The target was the DNA binding domain protein, excisionase family, from Caldicellulosiruptor.

Target sequence: MENKKAYTVQEAAKLLSLGKTTIYELIWQNKLKHIKIGRKIIIPETAIQEFIVANTKTNKEWKEEEWNVSIKK

Starting nanobody (VHH) sequence, numbered sequentially rather than by an antibody scheme: DVQLVESGGGLVQPGGSLRLSCAASESTISDQIMAWYRQGPGEQRELVAVIDSDDDPSYADSVKGRFTISRDNAKNMVYLLMSNLRPEDTAVYYCNRFLGGPWGQGTQVTVSS

A model of the two together, with the target as the first chain:
Amino acid sequence: MENKKAYTVQEAAKLLSLGKTTIYELIWQNKLKHIKIGRKIIIPETAIQEFIVANTKTNKEWKEEEWNVSIKK
Amino acid sequence: DVQLVESGGGLVQPGGSLRLSCAASESTISDQIMAWYRQGPGEQRELVAVIDSDDDPSYADSVKGRFTISRDNAKNMVYLLMSNLRPEDTAVYYCNRFLGGPWGQGTQVTVSS
């Protein structure tokens, strides 16, 4: 088992079960942190963990109003 | 955890070439984003080149066009081919996973007329 510290966009998409386009949209919206080296985008493991934490909710945390705002884009 | 050993450094004249090697053991590096860094006398360590798991490289502006990063996954190796070397390239060169763990001893490159 390898402990990866950094991911390409394609790898992050697979890890999060999202499309590559969605990963780019999250980056453009400042919802997923990244490192840019020239044209290359690298997504640190810490950025993935922070994204997961920020978007992980329990039943007690969900409200219809908050959820509807997130879905509308 | 992965163990990384740098080699291939030495004394070279300006305009010369060297190939640095990074041998990985304990773990494979084929799925890792790998990088070369350097640290000159009295300076902070800086990123020189990175190669992702798809073998797509990227370079610091100061070395672009002169340095080439590559890997050989069968041998679990990463390389840095340095061409047209300048005195300002004098540094200890380190190999590591990008954002990775402990630093090795590095390999000294000295460019002097």

All structures and effects on binding described here were computed, and none was measured in an experiment.

## Mutant 1: T28S+D31G+D56E

The nanobody mutant T28S+D31G+D56E ranked worse than the starting design, which remained the parent sequence. The swaps trimmed two CDR1 side chains and lengthened an acidic one in CDR2. Neither molecule could be placed reliably on the target, so no contact could account for the difference.

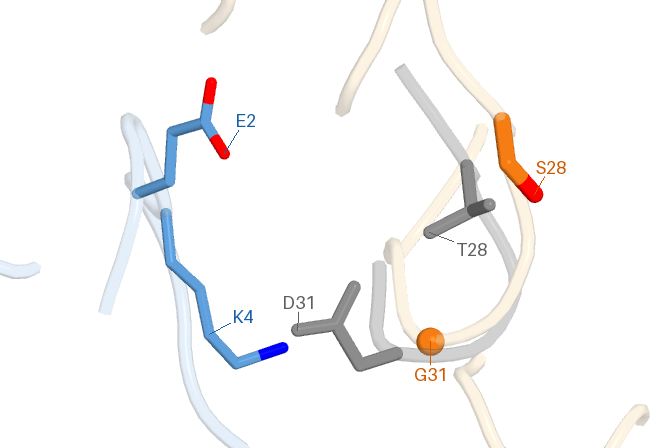
The binder swaps D31G and T28S are shown near target E2 and K4, with old side chains in gray, new ones in orange and target residues in blue. Throughout, dashed lines are the polar contacts of just the one model drawn; the text follows the consensus of the predictions, so the two can differ.

## Mutant 2: T28I+Q32Y

T28I+Q32Y came out about level with the parent sequence in the prediction and was not retained. Both swaps made CDR1 more hydrophobic, but the binding orientation stayed uncertain, leaving no basis for assigning contacts to either side chain.

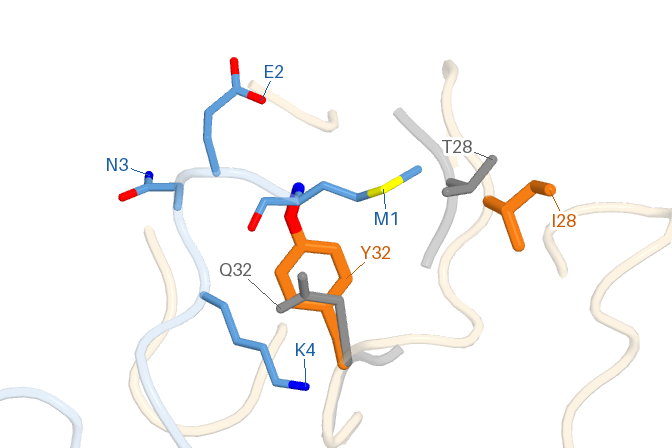
The binder swaps Q32Y and T28I are shown with target M1, E2, N3 and K4.

## Mutant 3: S27N+D31E+S58D

S27N+D31E+S58D was predicted to bind more weakly and was set aside. It enlarged two polar residues in CDR1 and added a negative charge to CDR2. With no dependable model of either complex, the loss could not be traced to any one swap.

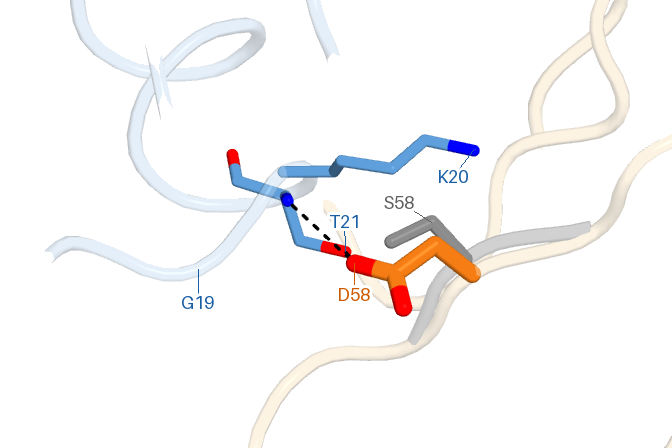
The binder swap S58D is shown with target G19, K20 and T21, with the old binder superimposed on the new pose.

## Mutant 4: Y59H+R97N

Y59H+R97N was predicted to bind more tightly and became the parent sequence. The nanobody now adopted a well-defined position on the target, although the new residues made only glancing contacts: H59 in CDR2 with target I37 and G38, and N97 in CDR3 with target K5.

Removing an arginine near that lysine may have relieved repulsion between positive charges, and the smaller histidine may have fitted more easily beside the target loop at G38. Neither swap was tested alone, so their contributions could not be separated.

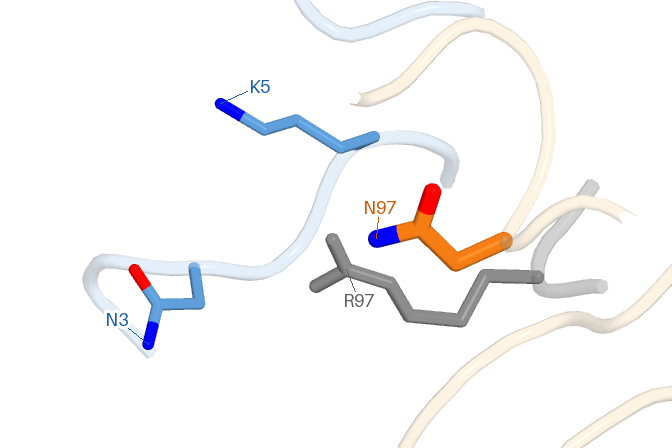
The binder swap R97N is shown with target N3 and K5.

## Mutant 5: S30E

S30E left predicted binding essentially unchanged and was not carried forward. Neither serine nor glutamate at this CDR1 position made a persistent contact with the target, which probably explained why the added charge was tolerated. Elsewhere, binder L99 lost its packing against target P44 at no evident cost.

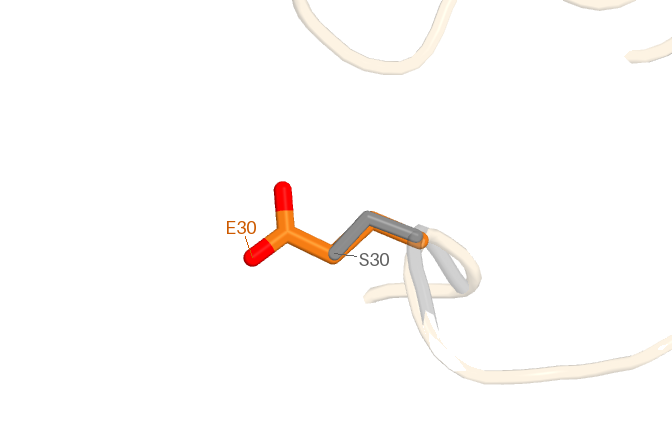
The binder swap S30E is shown, with no target residue near enough to be drawn.

## Mutant 6: D31E+S58N+L99F

D31E+S58N+L99F came out behind in the prediction and was discarded. In the parent sequence, binder D31 formed a backbone hydrogen bond to target K4, and binder L99 rested against target P44. Binder S58 was hydrogen-bonded to the backbone of target I37 and packed against target K40. With a larger residue in each of the three CDRs, the complex could no longer be modelled with confidence, and any of the swaps might have been responsible.

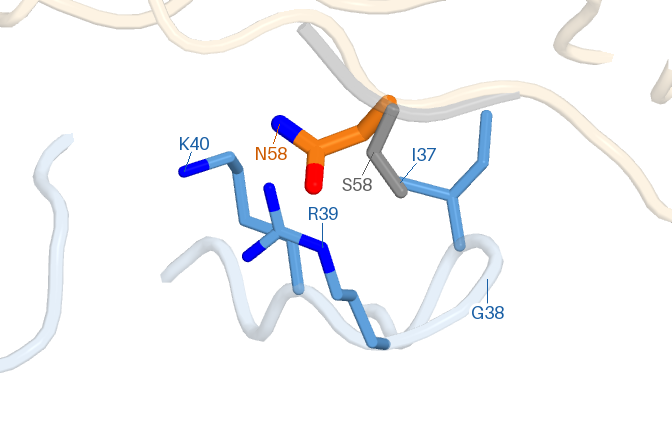
The binder swap S58N is shown with target I37, G38, R39 and K40, with the mutant superimposed on the earlier design's pose.

## Mutant 7: P57S

P57S ranked about the same as the parent sequence, which was kept. The CDR2 proline had only brushed target R39 and K40, whereas serine formed a backbone hydrogen bond to R39. Binder D52 and S58 gained packing against target K40 and I37, respectively, while binder D56 and L99 lost theirs against target K40 and P44. These gains and losses appeared to cancel, so the new hydrogen bond brought no net advantage.

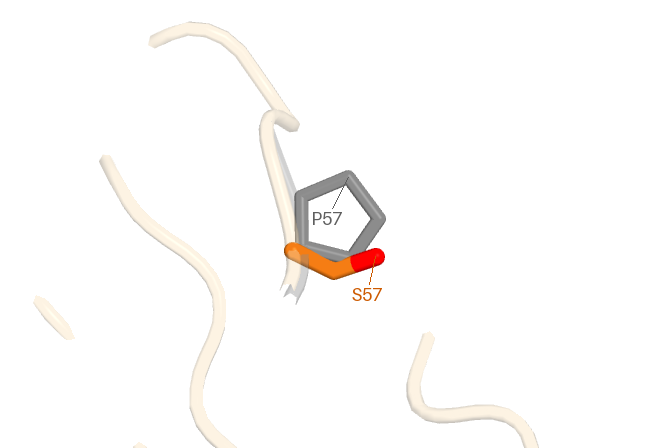
The binder swap P57S is shown without target residues, none being close enough to draw.

## Mutant 8: S58N

On its own, S58N was expected to reduce affinity, and it was not adopted. The serine had bonded to the backbone of target I37 while lying against target K40, and the asparagine mutant had no reliable placement. Asparagine can also form hydrogen bonds, so the likely difficulty was its greater length and different geometry so near the target's main chain. This swap may therefore have contributed to the result for mutant 6.

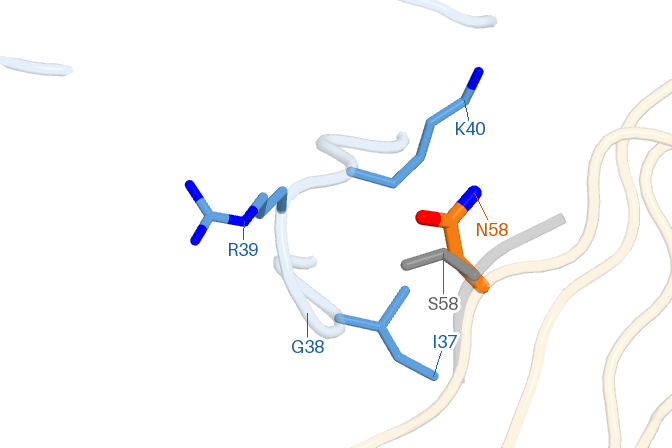
The binder swap S58N is shown beside target I37, G38, R39 and K40.

## Mutant 9: I33L

I33L made no appreciable difference to predicted binding, and isoleucine was retained. Both residues packed from CDR1 against target A6, Y7 and I42. This hydrophobic patch seemed to accept either branching pattern in an aliphatic side chain of this size.

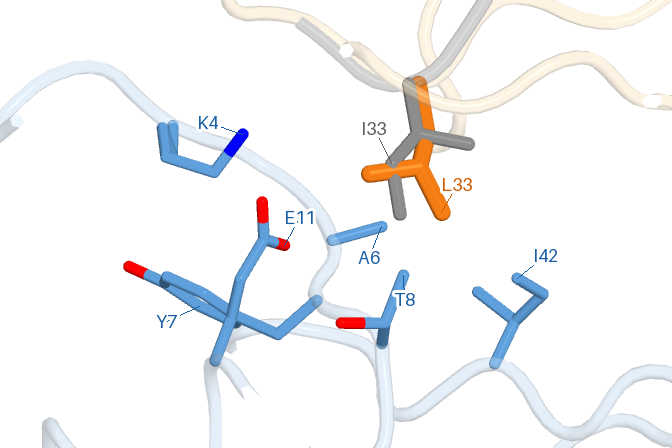
The binder swap I33L is shown with target K4, A6, Y7, T8, E11 and I42.

## Mutant 10: I33V+V50I

I33V+V50I ranked worse, leaving the parent sequence unchanged. Binder I33 had covered target A6, Y7 and I42, and binder V50 in CDR2 had packed against target I37, but the mutant's orientation was uncertain. Shortening residue 33 may have left a gap, or enlarging residue 50 may have crowded the target. Although the pair conserved total side-chain volume, the location of that volume apparently mattered.

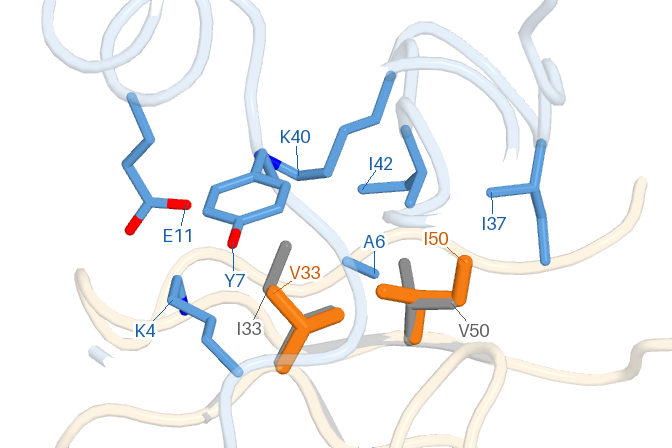
The binder swaps I33V and V50I are overlaid on the earlier design's pose, among target residues including A6, Y7, I37 and I42.

## Mutant 11: D56Y

Weaker binding was predicted for D56Y, and the swap was dropped. The CDR2 aspartate had formed salt bridges with target R39 and K40 and had also packed against the lysine. Tyrosine replaced its carboxylate with a bulky neutral ring, and no trustworthy pose remained. The simplest inference was that this basic target loop favored a compact, negatively charged partner.

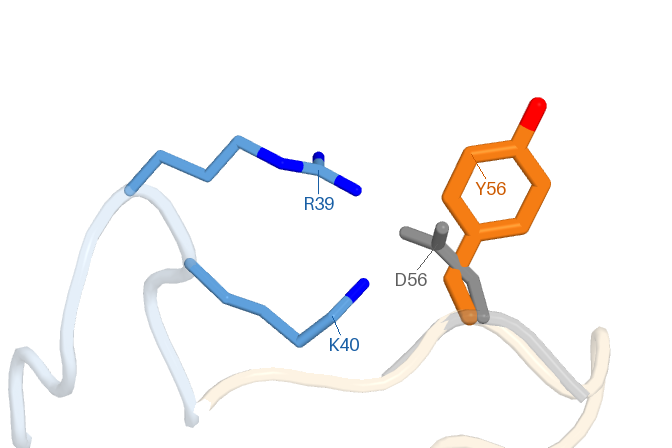
The binder swap D56Y is shown with target R39 and K40, with the mutant placed in the earlier design's pose.

## Mutant 12: D31E+S53F

D31E+S53F fell behind the parent sequence in the prediction and was not kept. Binder S53 in CDR2 had been hydrogen-bonded to E11 on a target helix, and binder D31 had made its backbone bond to target K4. The mutant could not be positioned with confidence. A phenylalanine side chain cannot donate a hydrogen bond to a carboxylate, which offered one plausible explanation, but an effect of D31E could not be excluded.

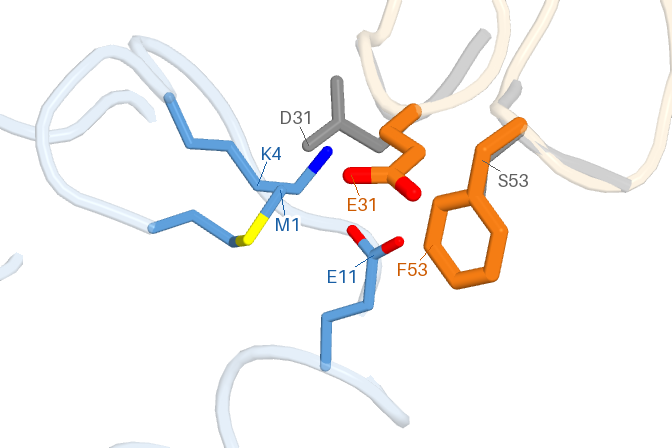
The binder swaps D31E and S53F are overlaid on the earlier design's pose, with target M1, K4 and E11.

## Mutant 13: S58R

S58R was predicted to bind far more weakly, so serine stayed in the parent sequence. In place of a small residue bonded to the backbone of target I37, it put a long, positively charged one at a site adjoining target K40, and the binding mode became uncertain. Together with S58N, this suggested that position 58 had little spare room. Repulsion from target R39 and K40 may have made the penalty greater for arginine.

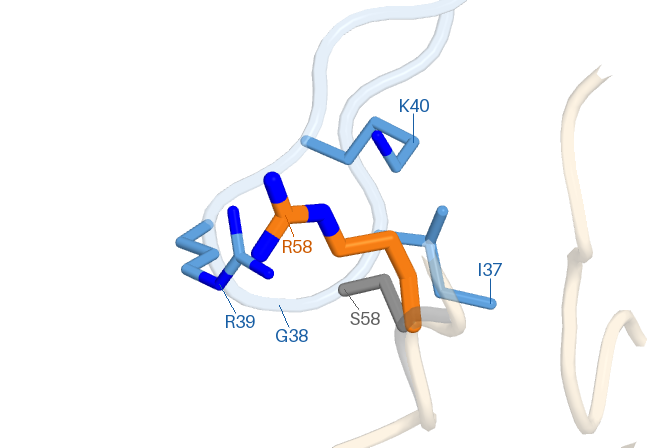
The binder swap S58R is overlaid on the earlier design's pose, beside target I37, G38, R39 and K40.

## Mutant 14: L99R

L99R came out far ahead in the prediction and joined Y59H+R97N in the parent sequence. Leucine at this CDR3 position had lain against target P44, whereas arginine packed against target K5. The neighboring binder residue F98 also gained contact with K5, and packing against target K40 passed from binder D56 to D52.

Charge alone would not have suggested placing arginine beside lysine. Both side chains, however, have long aliphatic stems that can pack together while their charged ends point apart. The large gain may thus have reflected a better fit of CDR3 around target K5, although the contact changes did not fully explain its size.

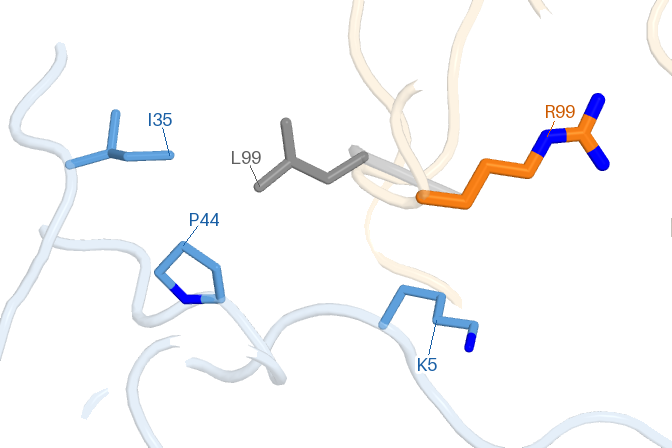
The binder swap L99R is shown with target K5, I35 and P44.

## Mutant 15: I29V

I29V was expected to reduce affinity and was not retained. Neither residue at this CDR1 position made lasting contact with the target, yet binder D52 lost its packing against target K40, as did binder R99 against target K5. The effect was presumably indirect, with isoleucine perhaps helping to support the conformation of the binding loops.

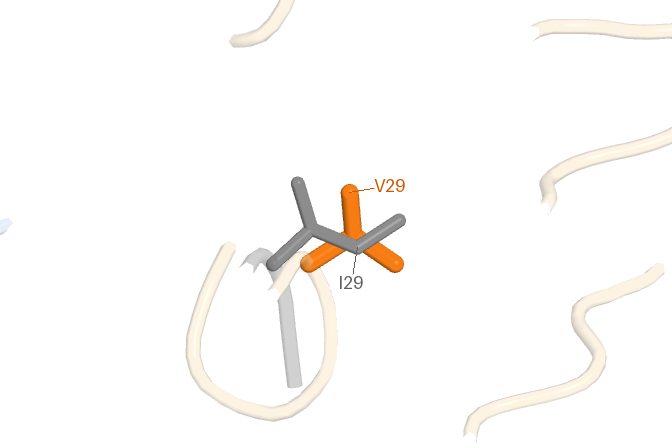
The binder swap I29V is shown, with no target residue within drawing distance.

## Mutant 16: I29V+D31G

I29V+D31G also ranked worse than the parent sequence and was set aside. Residue 29 again had no stable target contact, and binder G31 preserved the backbone hydrogen bond that D31 had made to target K4, an interaction that needs no side chain at position 31. These contacts did not explain the decline, but I29V was a plausible cause, having been unfavorable alone.

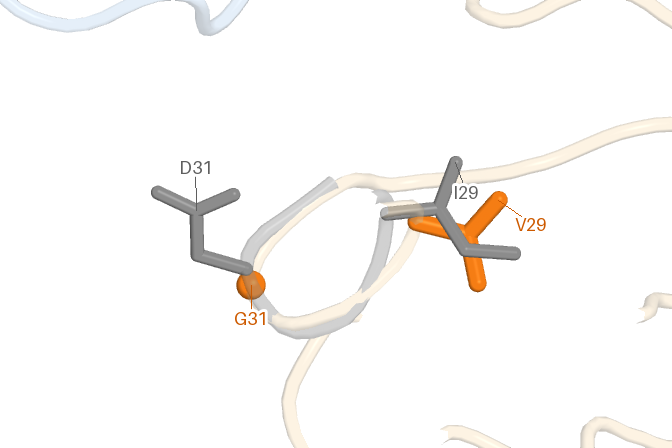
The binder swaps D31G and I29V are shown, with no target residue close enough to appear.

## Mutant 17: S27M+D31G+G101E

S27M+D31G+G101E was expected to enhance affinity and became the parent sequence. In CDR1, M27 grazed target E2 where serine had made no persistent contact, and G31 kept the backbone bond to target K4. CDR3 position 101 had no stable target contact as either glycine or glutamate.

Other gains arose at unchanged residues: binder Q32 formed a hydrogen bond to the backbone of target E2, and binder V50 packed against target I42. Glycine may have let CDR1 settle differently, or glutamate may have complemented the basic target from a distance, but no single swap could be credited.

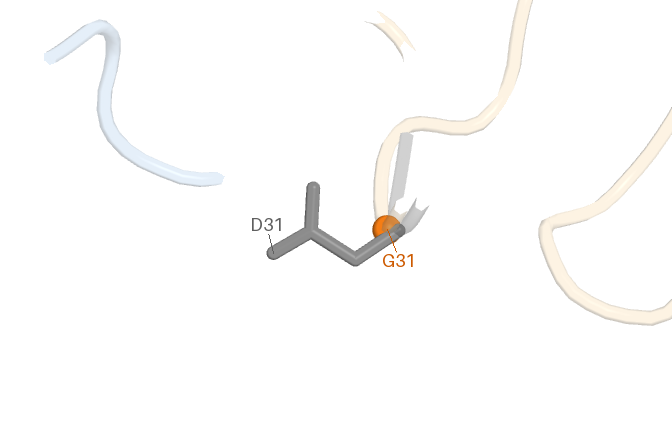
The binder swap D31G is shown, with no target residue near enough to be included.

## The final design and the target's preferences

The best design overall was mutant 17, which carried S27M+D31G+Y59H+R97N+L99R+G101E and was predicted to bind far more tightly than the starting nanobody.

Final sequence: DVQLVESGGGLVQPGGSLRLSCAASEMTISGQIMAWYRQGPGEQRELVAVIDSDDDPSHADSVKGRFTISRDNAKNMVYLLMSNLRPEDTAVYYCNNFRGEPWGQGTQVTVSS

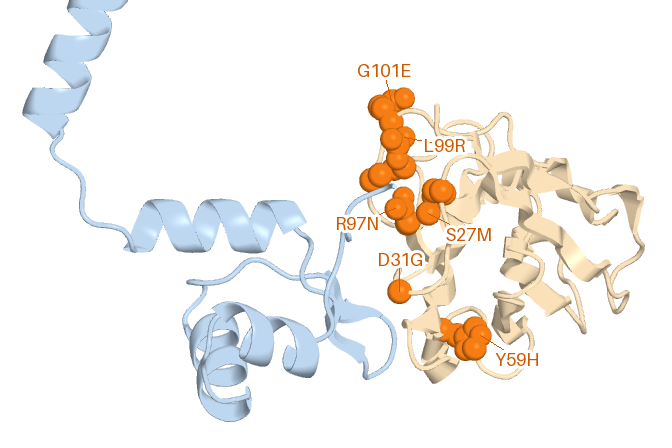
The whole final complex is shown with the target in pale blue, the binder in pale orange and the side chains that differ from the start as orange spheres.

The predictions favored a hydrophobic center bordered by polar contacts. Binder I33 covered target A6, Y7 and I42, and leucine served about equally well there. The aromatic binder residue F98 lay against target K5, A6, I35 and I42. Binder V50 met target I37 and I42, while the framework residues L47 and A60 added packing around target I37.

In CDR2, the models favored acidic and small polar side chains. Binder D52 and D56 formed salt bridges with target K40, binder S53 bonded to target E11, and binder S58 and H59 engaged the target backbone at I37 and G38, the histidine through its own main chain.

Along the target's N-terminal segment, the preferred design had a neutral asparagine at binder position 97 and arginine at 99, the clearest gain from a single swap. In the final model, N97 was hydrogen-bonded to target E2, while R99 formed a salt bridge with E2 and packed against target K5. Binder V2 also touched target E2, and binder Q32 bonded to the backbone of target E2 and N3. Position 31 needed only its main chain to reach target K4.

The predictions argued against enlarging binder S58, especially to arginine, exchanging the charge of D56 for an aromatic ring, or shortening I29 despite its lack of direct contact. D31E, S53F, L99F and I33V+V50I were also best avoided, though these were judged only in combinations. Overall, the models favored keeping the hydrophobic center intact, with serine at 58, acidic residues facing target K40 and arginine at 99.